# A nanobody interface on a Bacteroidota RNA methyltransferase

The surface covered by this 113-residue nanobody, on an RNA methyltransferase from Bacteroidota, consists mostly of loops beside a short stretch of strand. It offers hydrophobic side chains, exposed backbone and an acidic group.

Target sequence: MRKLRTSELNRLTVEEYKNATQLPIAVVMDNVRSLNNVGSVFRTSDALKVEKIILCGITATPPNKEIHKTALGAEESVDWSYSENTEEAVRALQNEGWTVCCLEQVENSTSLLDFAPENGQKIAIVLGNEVKGVQQKVIDISDACIEIPQYGTKHSFNVSVSAGIVLWELFRKML

Starting binder: EVQLVESGGGVVQPGGSLRLSCVASRIDISDYVMAWYRQTPGNQRDWLATIFSDGNTHYADSVKGRFTVSRDNAKNTVYLQMNSLRPEDTALYYCRDRYDDYWGQGTLVTVSS

The predicted pose of the binder on its target:
């Protein structure tokens, strides 16, 4: 087995990405504090052709050098917008036909293993604050909550790791 | 514990300008996300503008191009420059610390001939 060179990977340019068909997946970042987490979510979203990211409240936005360090330019290919109020962002998505799912450990959550998107369903995933999680008032208006099963000693994954797991699973299920 | 004090409100004619100030204590605004809101009687507070610690700013559509949020970290102060004022801009204007969700007391802006 030979390790491939970067020149052999056939990656899209930013312009080619913008002209390509994205998956019907959106990410809402509910008051995410870490710039590294924001940038990592951009990078994963670029890799999986996520349609858009909505940065809410205290979530920092591009242009930002610390976001760039982990996004590596993905913040220029993936569409994004800012909304001061996460509830308003969720309602706007619902009015546009998006099913909004919080990534959170709540009563009556759906295991990610059992989550089954319908053909052509538009799914928005809400990621929460690193300490506080997704705001309860955002959970209350969302269509569902998805939980990633955990069997170890820790209570939760890192936000960007959780995003990677959920986005890959949705990508796989929508193929 | 956190205290935000707005000032600079007053009476101004349509088309006029005002600059509001928000002086913070017990926090260092250089590390904070600060926002401006306004409220008319009987209505909820409307978001106007947000300024991030990196200098990025975002505006509500109703004020974009007319209002500018800025800060002076040495004075621990956030500003709202309001230009081309209209009668519908008449409101009580609030500063907000978005991390701890503290509000100032508000400063009244009246736009009338």
């Amino acid at each position: 087995m030979r390790k491939l060179r970067t020149s052999e990977l056939n990656r899209l340019t930013v312009e080619e990405y913008k002209n390509a068909t994205q998956l019907p997946i959106a990410v809402v970042m509910d008051n995410v504090r870490s710039l590294n987490n924001v940038g990592s979510v951009f990078r994963t979203s670029d890799a999986l052709k996520v349609e858009k990211i909505i940065l809410c409240g205290i979530t920092a936005t591009p242009p930002n050098k610390e976001i760039h360090k982990t996004a590596l330019g993905a913040e220029e290919s993936v569409d994004w917008s800012y909304s001061e109020n996460t509830e308003e962002a969720v309602r706007a998505l619902q009015n546009e036909g998006w099913t909004v799912c919080c990534l959170e450990q709540v009563e009556n959550s759906t295991s990610l293993l059992d989550f089954a998107p319908e053909n052509g369903q538009k799914i928005a995933i809400v990621l929460g604050n690193e300490v506080k999680g997704v705001q309860q008032k955002v959970i209350d208006i969302s269509d569902a909550c998805i939980e990633i099963p955990q069997y170890g000693t820790k209570h939760s994954f890192n936000v960007s790791v959780s995003a990677g797991i959920v986005l890959w699973e949705l990508f796989r299920k929508m193929l | 514990e956190v205290q935000l004090v707005e000032s600079g409100g007053g009476v101004v004619q349509p088309g006029g300008s005002l600059r509001l100030s928000c002086v913070a204590s017990r926090i260092d605004i250089s590390d904070y996300v600060m926002a401006w809101y306004r409220q008319t009687p009987g209505n909820q507070r409307d978001w106007l503008a947000t300024i991030f610690s990196d200098g990025n700013t975002h505006y509500a559509d109703s004020v974009k191009g007319r209002f500018t949020v800025s800060r002076d970290n040495a004075k621990n102060t956030v500003y709202l420059q309001m230009n081309s004022l209209r009668p519908e801009d008449t409101a009580l204007y609030y500063c907000r610390d978005r991390y701890d969700d503290y509000w100032g007391q508000g400063t009244l802006v009246t736009v009338s001939s």

Numbering is sequential along each chain and follows no antibody scheme. At the start, the binder's CDR2 lies along the target loop from Ile58 to Asn64 and reaches Tyr82. CDR3 meets target Arg33, Ile58 and Glu84, while the framework touches target Tyr82 and Glu84.

All structures and effects on binding here are computational judgments of a modelled interface, not measurements. Each design alters the best binder so far, called the baseline, and is compared with it.

## CDR2 and CDR3 around target Ile58

The first design changes aspartate 54 to arginine and tyrosine 99 to asparagine. Asp54 hydrogen-bonds to target Asn64, and Tyr99 rests against target Arg33 and Ile58. Predicted binding is far worse than the baseline's. Arg54 only grazes Asn64 and Asn99 has no stable contact, so either loss could be responsible.

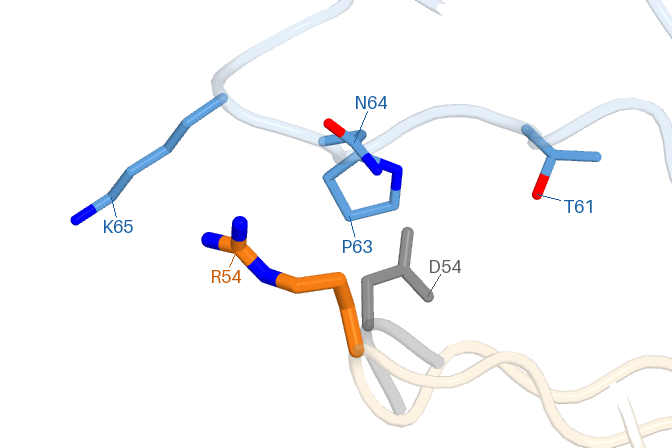
Aspartate 54 to arginine near target Pro63, Asn64 and Lys65, with the old side chain gray, the new one orange and target residues blue. Here and below, any dashes link polar atoms that lie close in one sampled model; the text goes by what most predictions agree on, which may be fewer bonds.

The next pairs phenylalanine 52 to tyrosine with arginine 98 to lysine. Phe52 sits against target Ile58, Thr59, Ala60 and Tyr82, while Arg98 touches target Ile58 and forms a salt bridge with Glu84. This binder is expected to be far weaker. It cannot be placed reliably on the target, and the two effects cannot be separated.

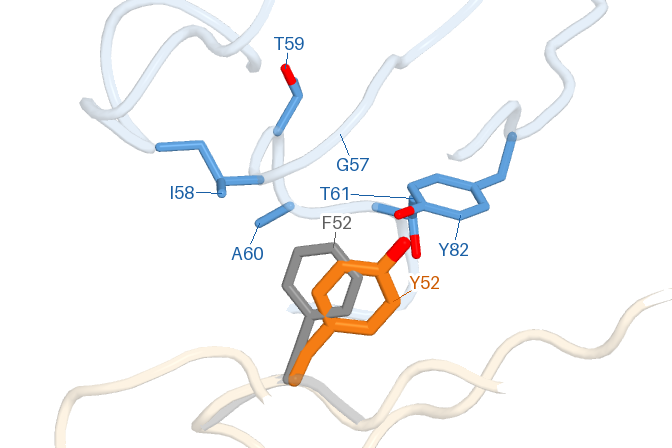
Phenylalanine 52 to tyrosine, overlaid on the baseline pose, near target Ile58, Ala60 and Tyr82.

Changing arginine 98 to methionine alone replaces that same partner of target Ile58 and Glu84. Predicted affinity improves, and this design becomes the baseline. Met98 lies against target Gly57, and binder Thr50 gains a hydrogen bond and packing with target Tyr82. The salt bridge may be dispensable because binder Arg96 already pairs with Glu84.

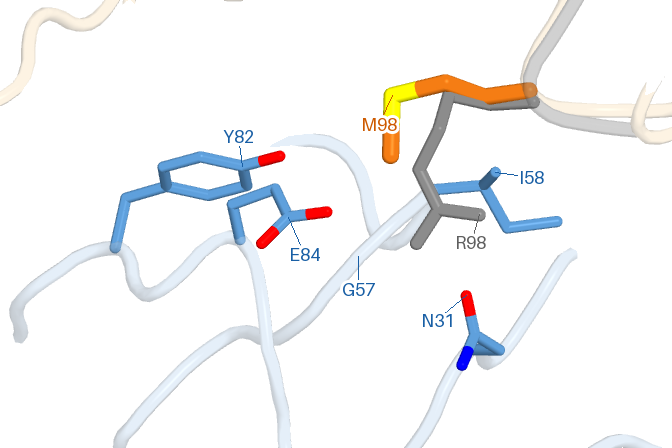
Arginine 98 to methionine beside target Gly57, Ile58, Tyr82 and Glu84.

Phenylalanine 52 to tyrosine is then combined with tyrosine 99 to lysine, altering two rings that touch target Ile58. In the model, the pair strongly disfavors binding. No dependable pose emerges, so contacts cannot explain the loss.

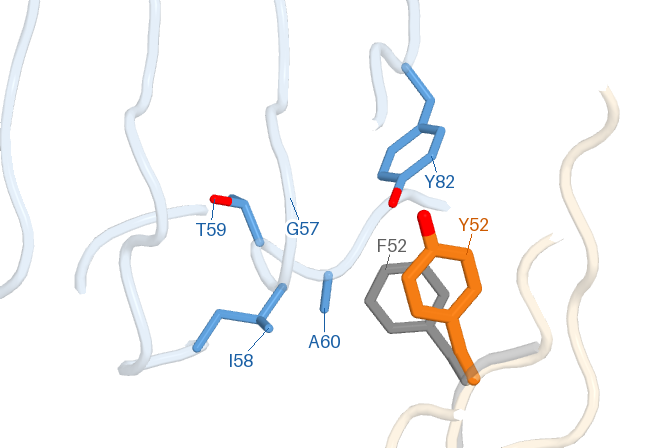
Phenylalanine 52 to tyrosine, superimposed on the baseline pose, with target Ile58, Thr59 and Tyr82.

Phenylalanine 52 to valine puts a small branched group in place of the ring between the target loop and Tyr82. The variant is a far worse predicted binder. Val52 only brushes target Thr59, Thr61 and Tyr82, suggesting that it is too short to fill the space.

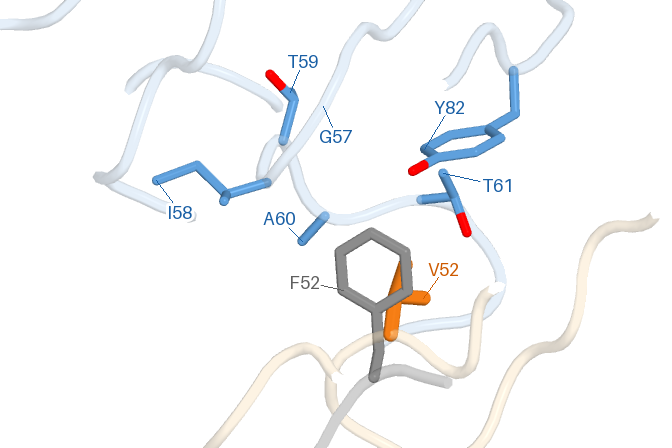
Phenylalanine 52 to valine near target Thr59, Thr61 and Tyr82.

Tyrosine 99 to phenylalanine removes the hydroxyl from a ring touching target Ile58. Computed binding is about level with the baseline, which keeps Tyr99. Phe99 still meets Ile58, so the hydroxyl seems to add little.

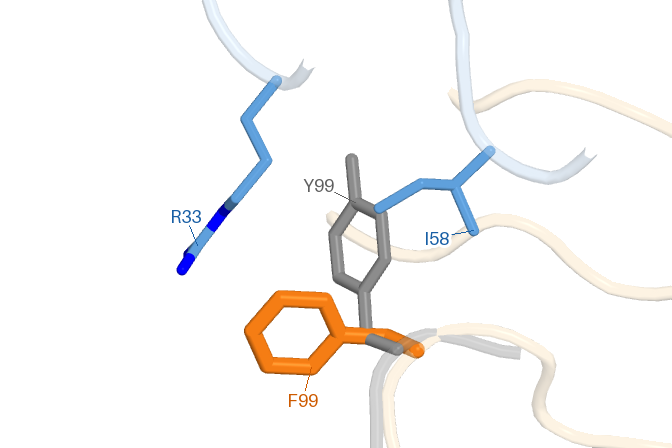
Tyrosine 99 to phenylalanine beside target Arg33 and Ile58.

Phenylalanine 52 to tyrosine, now alone, adds a hydroxyl to the ring contacting target Ile58, Thr59, Ala60 and Tyr82. The binder is predicted to be far weaker. Its placement is uncertain, but a polar group plausibly fits poorly in this close-packed site. This change could suffice to explain both earlier designs containing it.

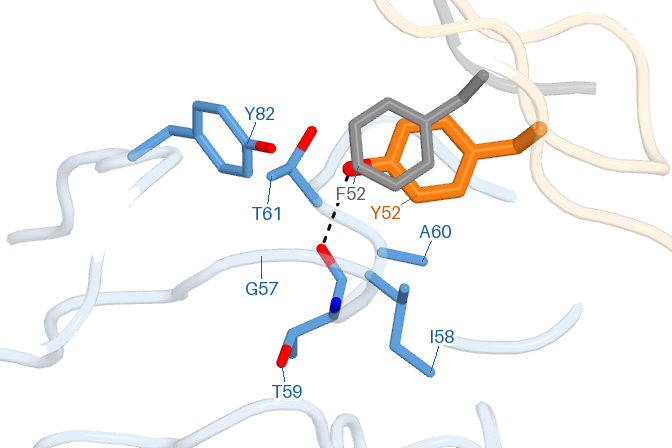
Phenylalanine 52 to tyrosine among target Ile58, Thr59, Ala60 and Tyr82.

## The loops facing target Tyr82 and Glu84

Threonine 50 to methionine replaces a residue that touches and hydrogen-bonds to target Tyr82. Modelled affinity falls sharply. Met50 lies against target Glu84, which loses its salt bridge with binder Arg96. Binder His58 and Met98 also lose contact with target Trp80 and Gly57, respectively. The longer side chain probably displaces its neighbors.

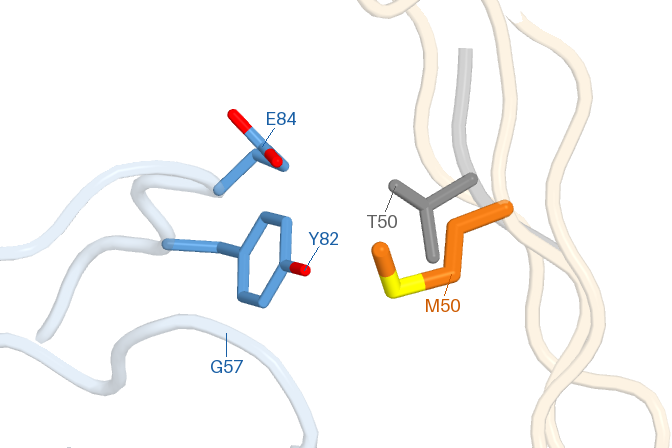
Threonine 50 to methionine near target Gly57, Tyr82 and Glu84.

Serine 53 to proline and aspartate 100 to asparagine alter two residues without lasting target contacts. Together they favor predicted binding, and both join the baseline. Neither new residue holds a contact either, leaving the gain unexplained. Proline might stiffen CDR2, or removing a negative charge might help, but neither change is tested alone.

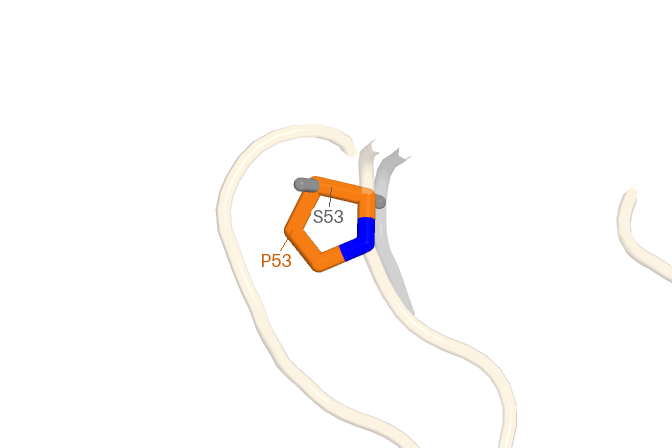
Serine 53 to proline, with no target residue near enough to draw.

Methionine 98 to arginine comes with tyrosine 99 to isoleucine. Met98 touches target Gly57, and Tyr99 touches target Arg33 and Ile58. The variant is a worse predicted binder. Arg98 regains target Ile58 and the Glu84 salt bridge and also bonds to the Glu84 backbone, while Ile99 keeps only Ile58. Binder Thr50 loses target Tyr82, which fits the idea that Arg98 hinders this contact, although Ile99 may share responsibility.

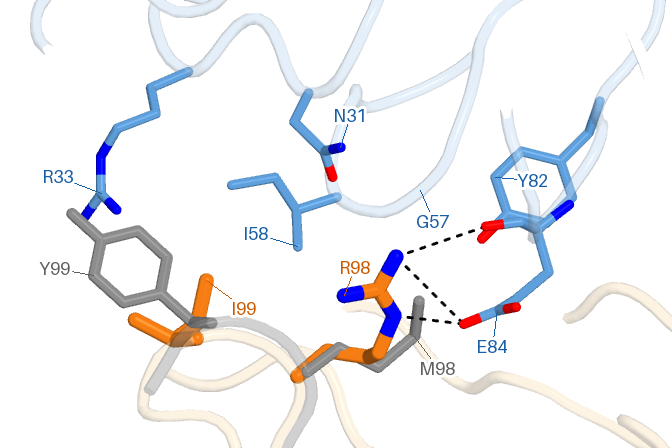
Methionine 98 to arginine and tyrosine 99 to isoleucine, with target Arg33, Gly57, Ile58 and Glu84.

Valine 33 to leucine, in CDR1, accompanies phenylalanine 52 to serine. Both original residues touch target Ile58. Predicted binding is far below the baseline's, and the complex has no reliable arrangement. Loss of the ring is a likely cause, given the Val52 result, but the effect of Leu33 is unknown.

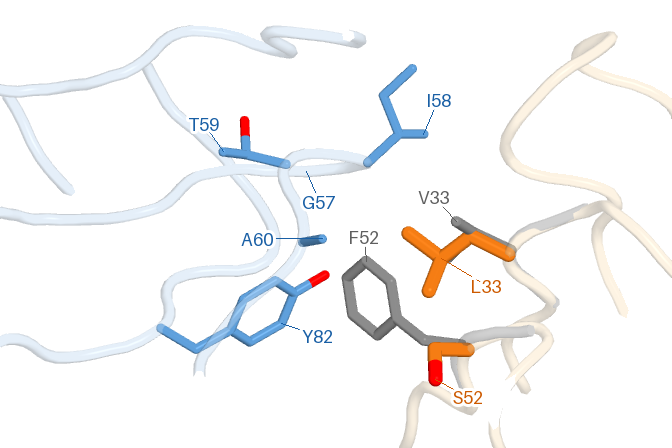
Phenylalanine 52 to serine and valine 33 to leucine, overlaid on the baseline pose, near target Ile58, Ala60 and Tyr82.

## CDR2 along target Thr61 and the adjacent strand

Histidine 58 to valine replaces a binder ring that hydrogen-bonds to target Thr61 and lies against Thr61, Trp80 and Tyr82. The binder is expected to be far weaker. Val58 retains only Tyr82, binder Asn56 rearranges its hydrogen bonds, and binder Tyr99 gains one to target Arg33. These shifts apparently cannot replace histidine's reach and polarity.

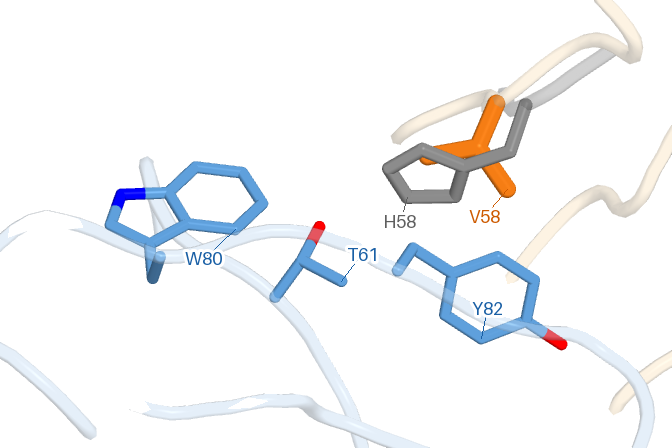
Histidine 58 to valine beside target Thr61, Trp80 and Tyr82.

Asparagine 56 to glycine alters a residue that hydrogen-bonds to the backbone of target Thr61 and Pro63. Computed affinity is reduced. Gly56 makes no persistent contact, and the missing bonds probably account for the decline.

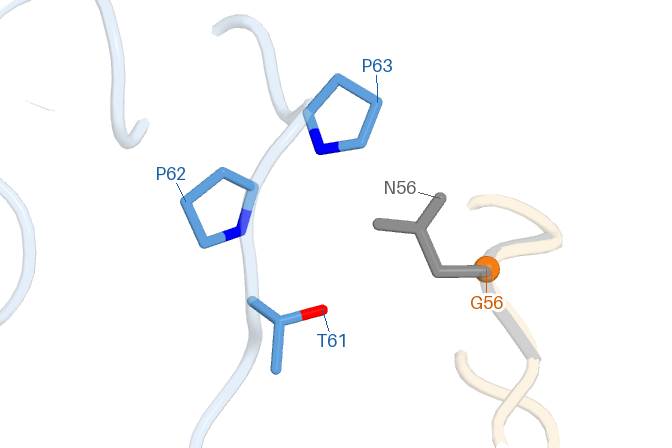
Asparagine 56 to glycine near target Thr61, Pro62 and Pro63.

Asparagine 56 to aspartate keeps the shape of this backbone partner but adds a charge. The change strongly disfavors modelled binding. Asp56 scarcely reaches target Thr61, Pro62 and Pro63. A carboxylate cannot donate hydrogen bonds and may repel backbone carbonyls, which would explain a larger penalty than glycine's.

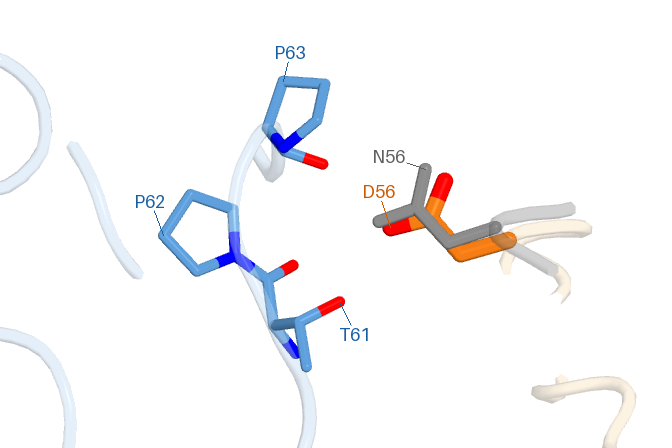
Asparagine 56 to aspartate near target Thr61, Pro62 and Pro63.

Threonine 50 to phenylalanine and tyrosine 99 to threonine replace a partner of target Tyr82 and a partner of target Arg33 and Ile58. The variant is a far worse predicted binder, with no trustworthy pose. Crowding at position 50 would agree with the Met50 result, although losing the Tyr99 ring may contribute.

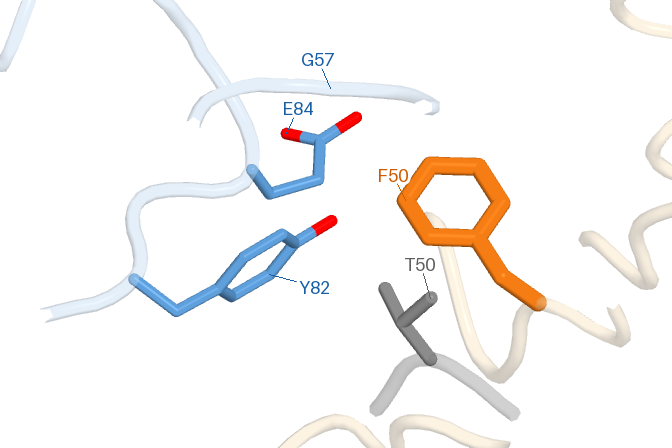
Threonine 50 to phenylalanine near target Gly57, Tyr82 and Glu84.

Histidine 58 to lysine puts a flexible, charged chain in place of the ring touching target Thr61, Trp80 and Tyr82. Predicted binding is worse than the baseline's. Lys58 keeps Thr61 and Tyr82 but not Trp80, and binder Thr50 loses target Tyr82. The preserved hydrogen bond to Thr61 may explain why lysine costs less than valine.

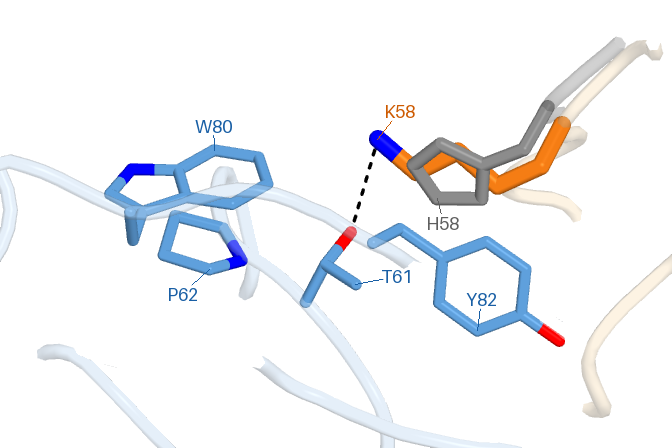
Histidine 58 to lysine beside target Thr61, Trp80 and Tyr82.

## The interface as a whole

The best design carries arginine 98 to methionine, serine 53 to proline and aspartate 100 to asparagine. Its predicted binding is far better than the starting binder's, and its interface is modelled with confidence.

Final binder: EVQLVESGGGVVQPGGSLRLSCVASRIDISDYVMAWYRQTPGNQRDWLATIFPDGNTHYADSVKGRFTVSRDNAKNTVYLQMNSLRPEDTALYYCRDMYNDYWGQGTLVTVSS

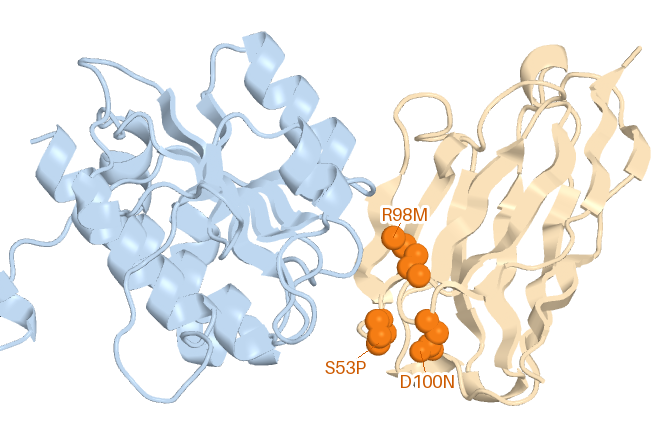
The final complex, with the target pale blue, the binder pale orange and side chains that differ from the start as orange spheres.

The predictions favor phenylalanine at binder position 52, against target residues 58 to 60 and Tyr82. Around it they favor a small, hydrogen-bonding threonine at 50 for target Tyr82, a neutral amide at 56 for the target loop's backbone, and histidine at 58 spanning target Thr61, Trp80 and Tyr82. In CDR3, methionine is preferred to arginine at 98, and either tyrosine or phenylalanine serves at 99. Pro53 and Asn100 help as a pair without steady target contact.

Binder Tyr37, Trp47 and Arg96 engage target Glu84 but are never varied, and binder Val33 and Asp54 are never varied alone, so their importance is less certain. The predictions argue against shrinking or hydroxylating Phe52, adding bulk at 50, placing glycine or aspartate at 56, and exchanging His58 for valine or lysine.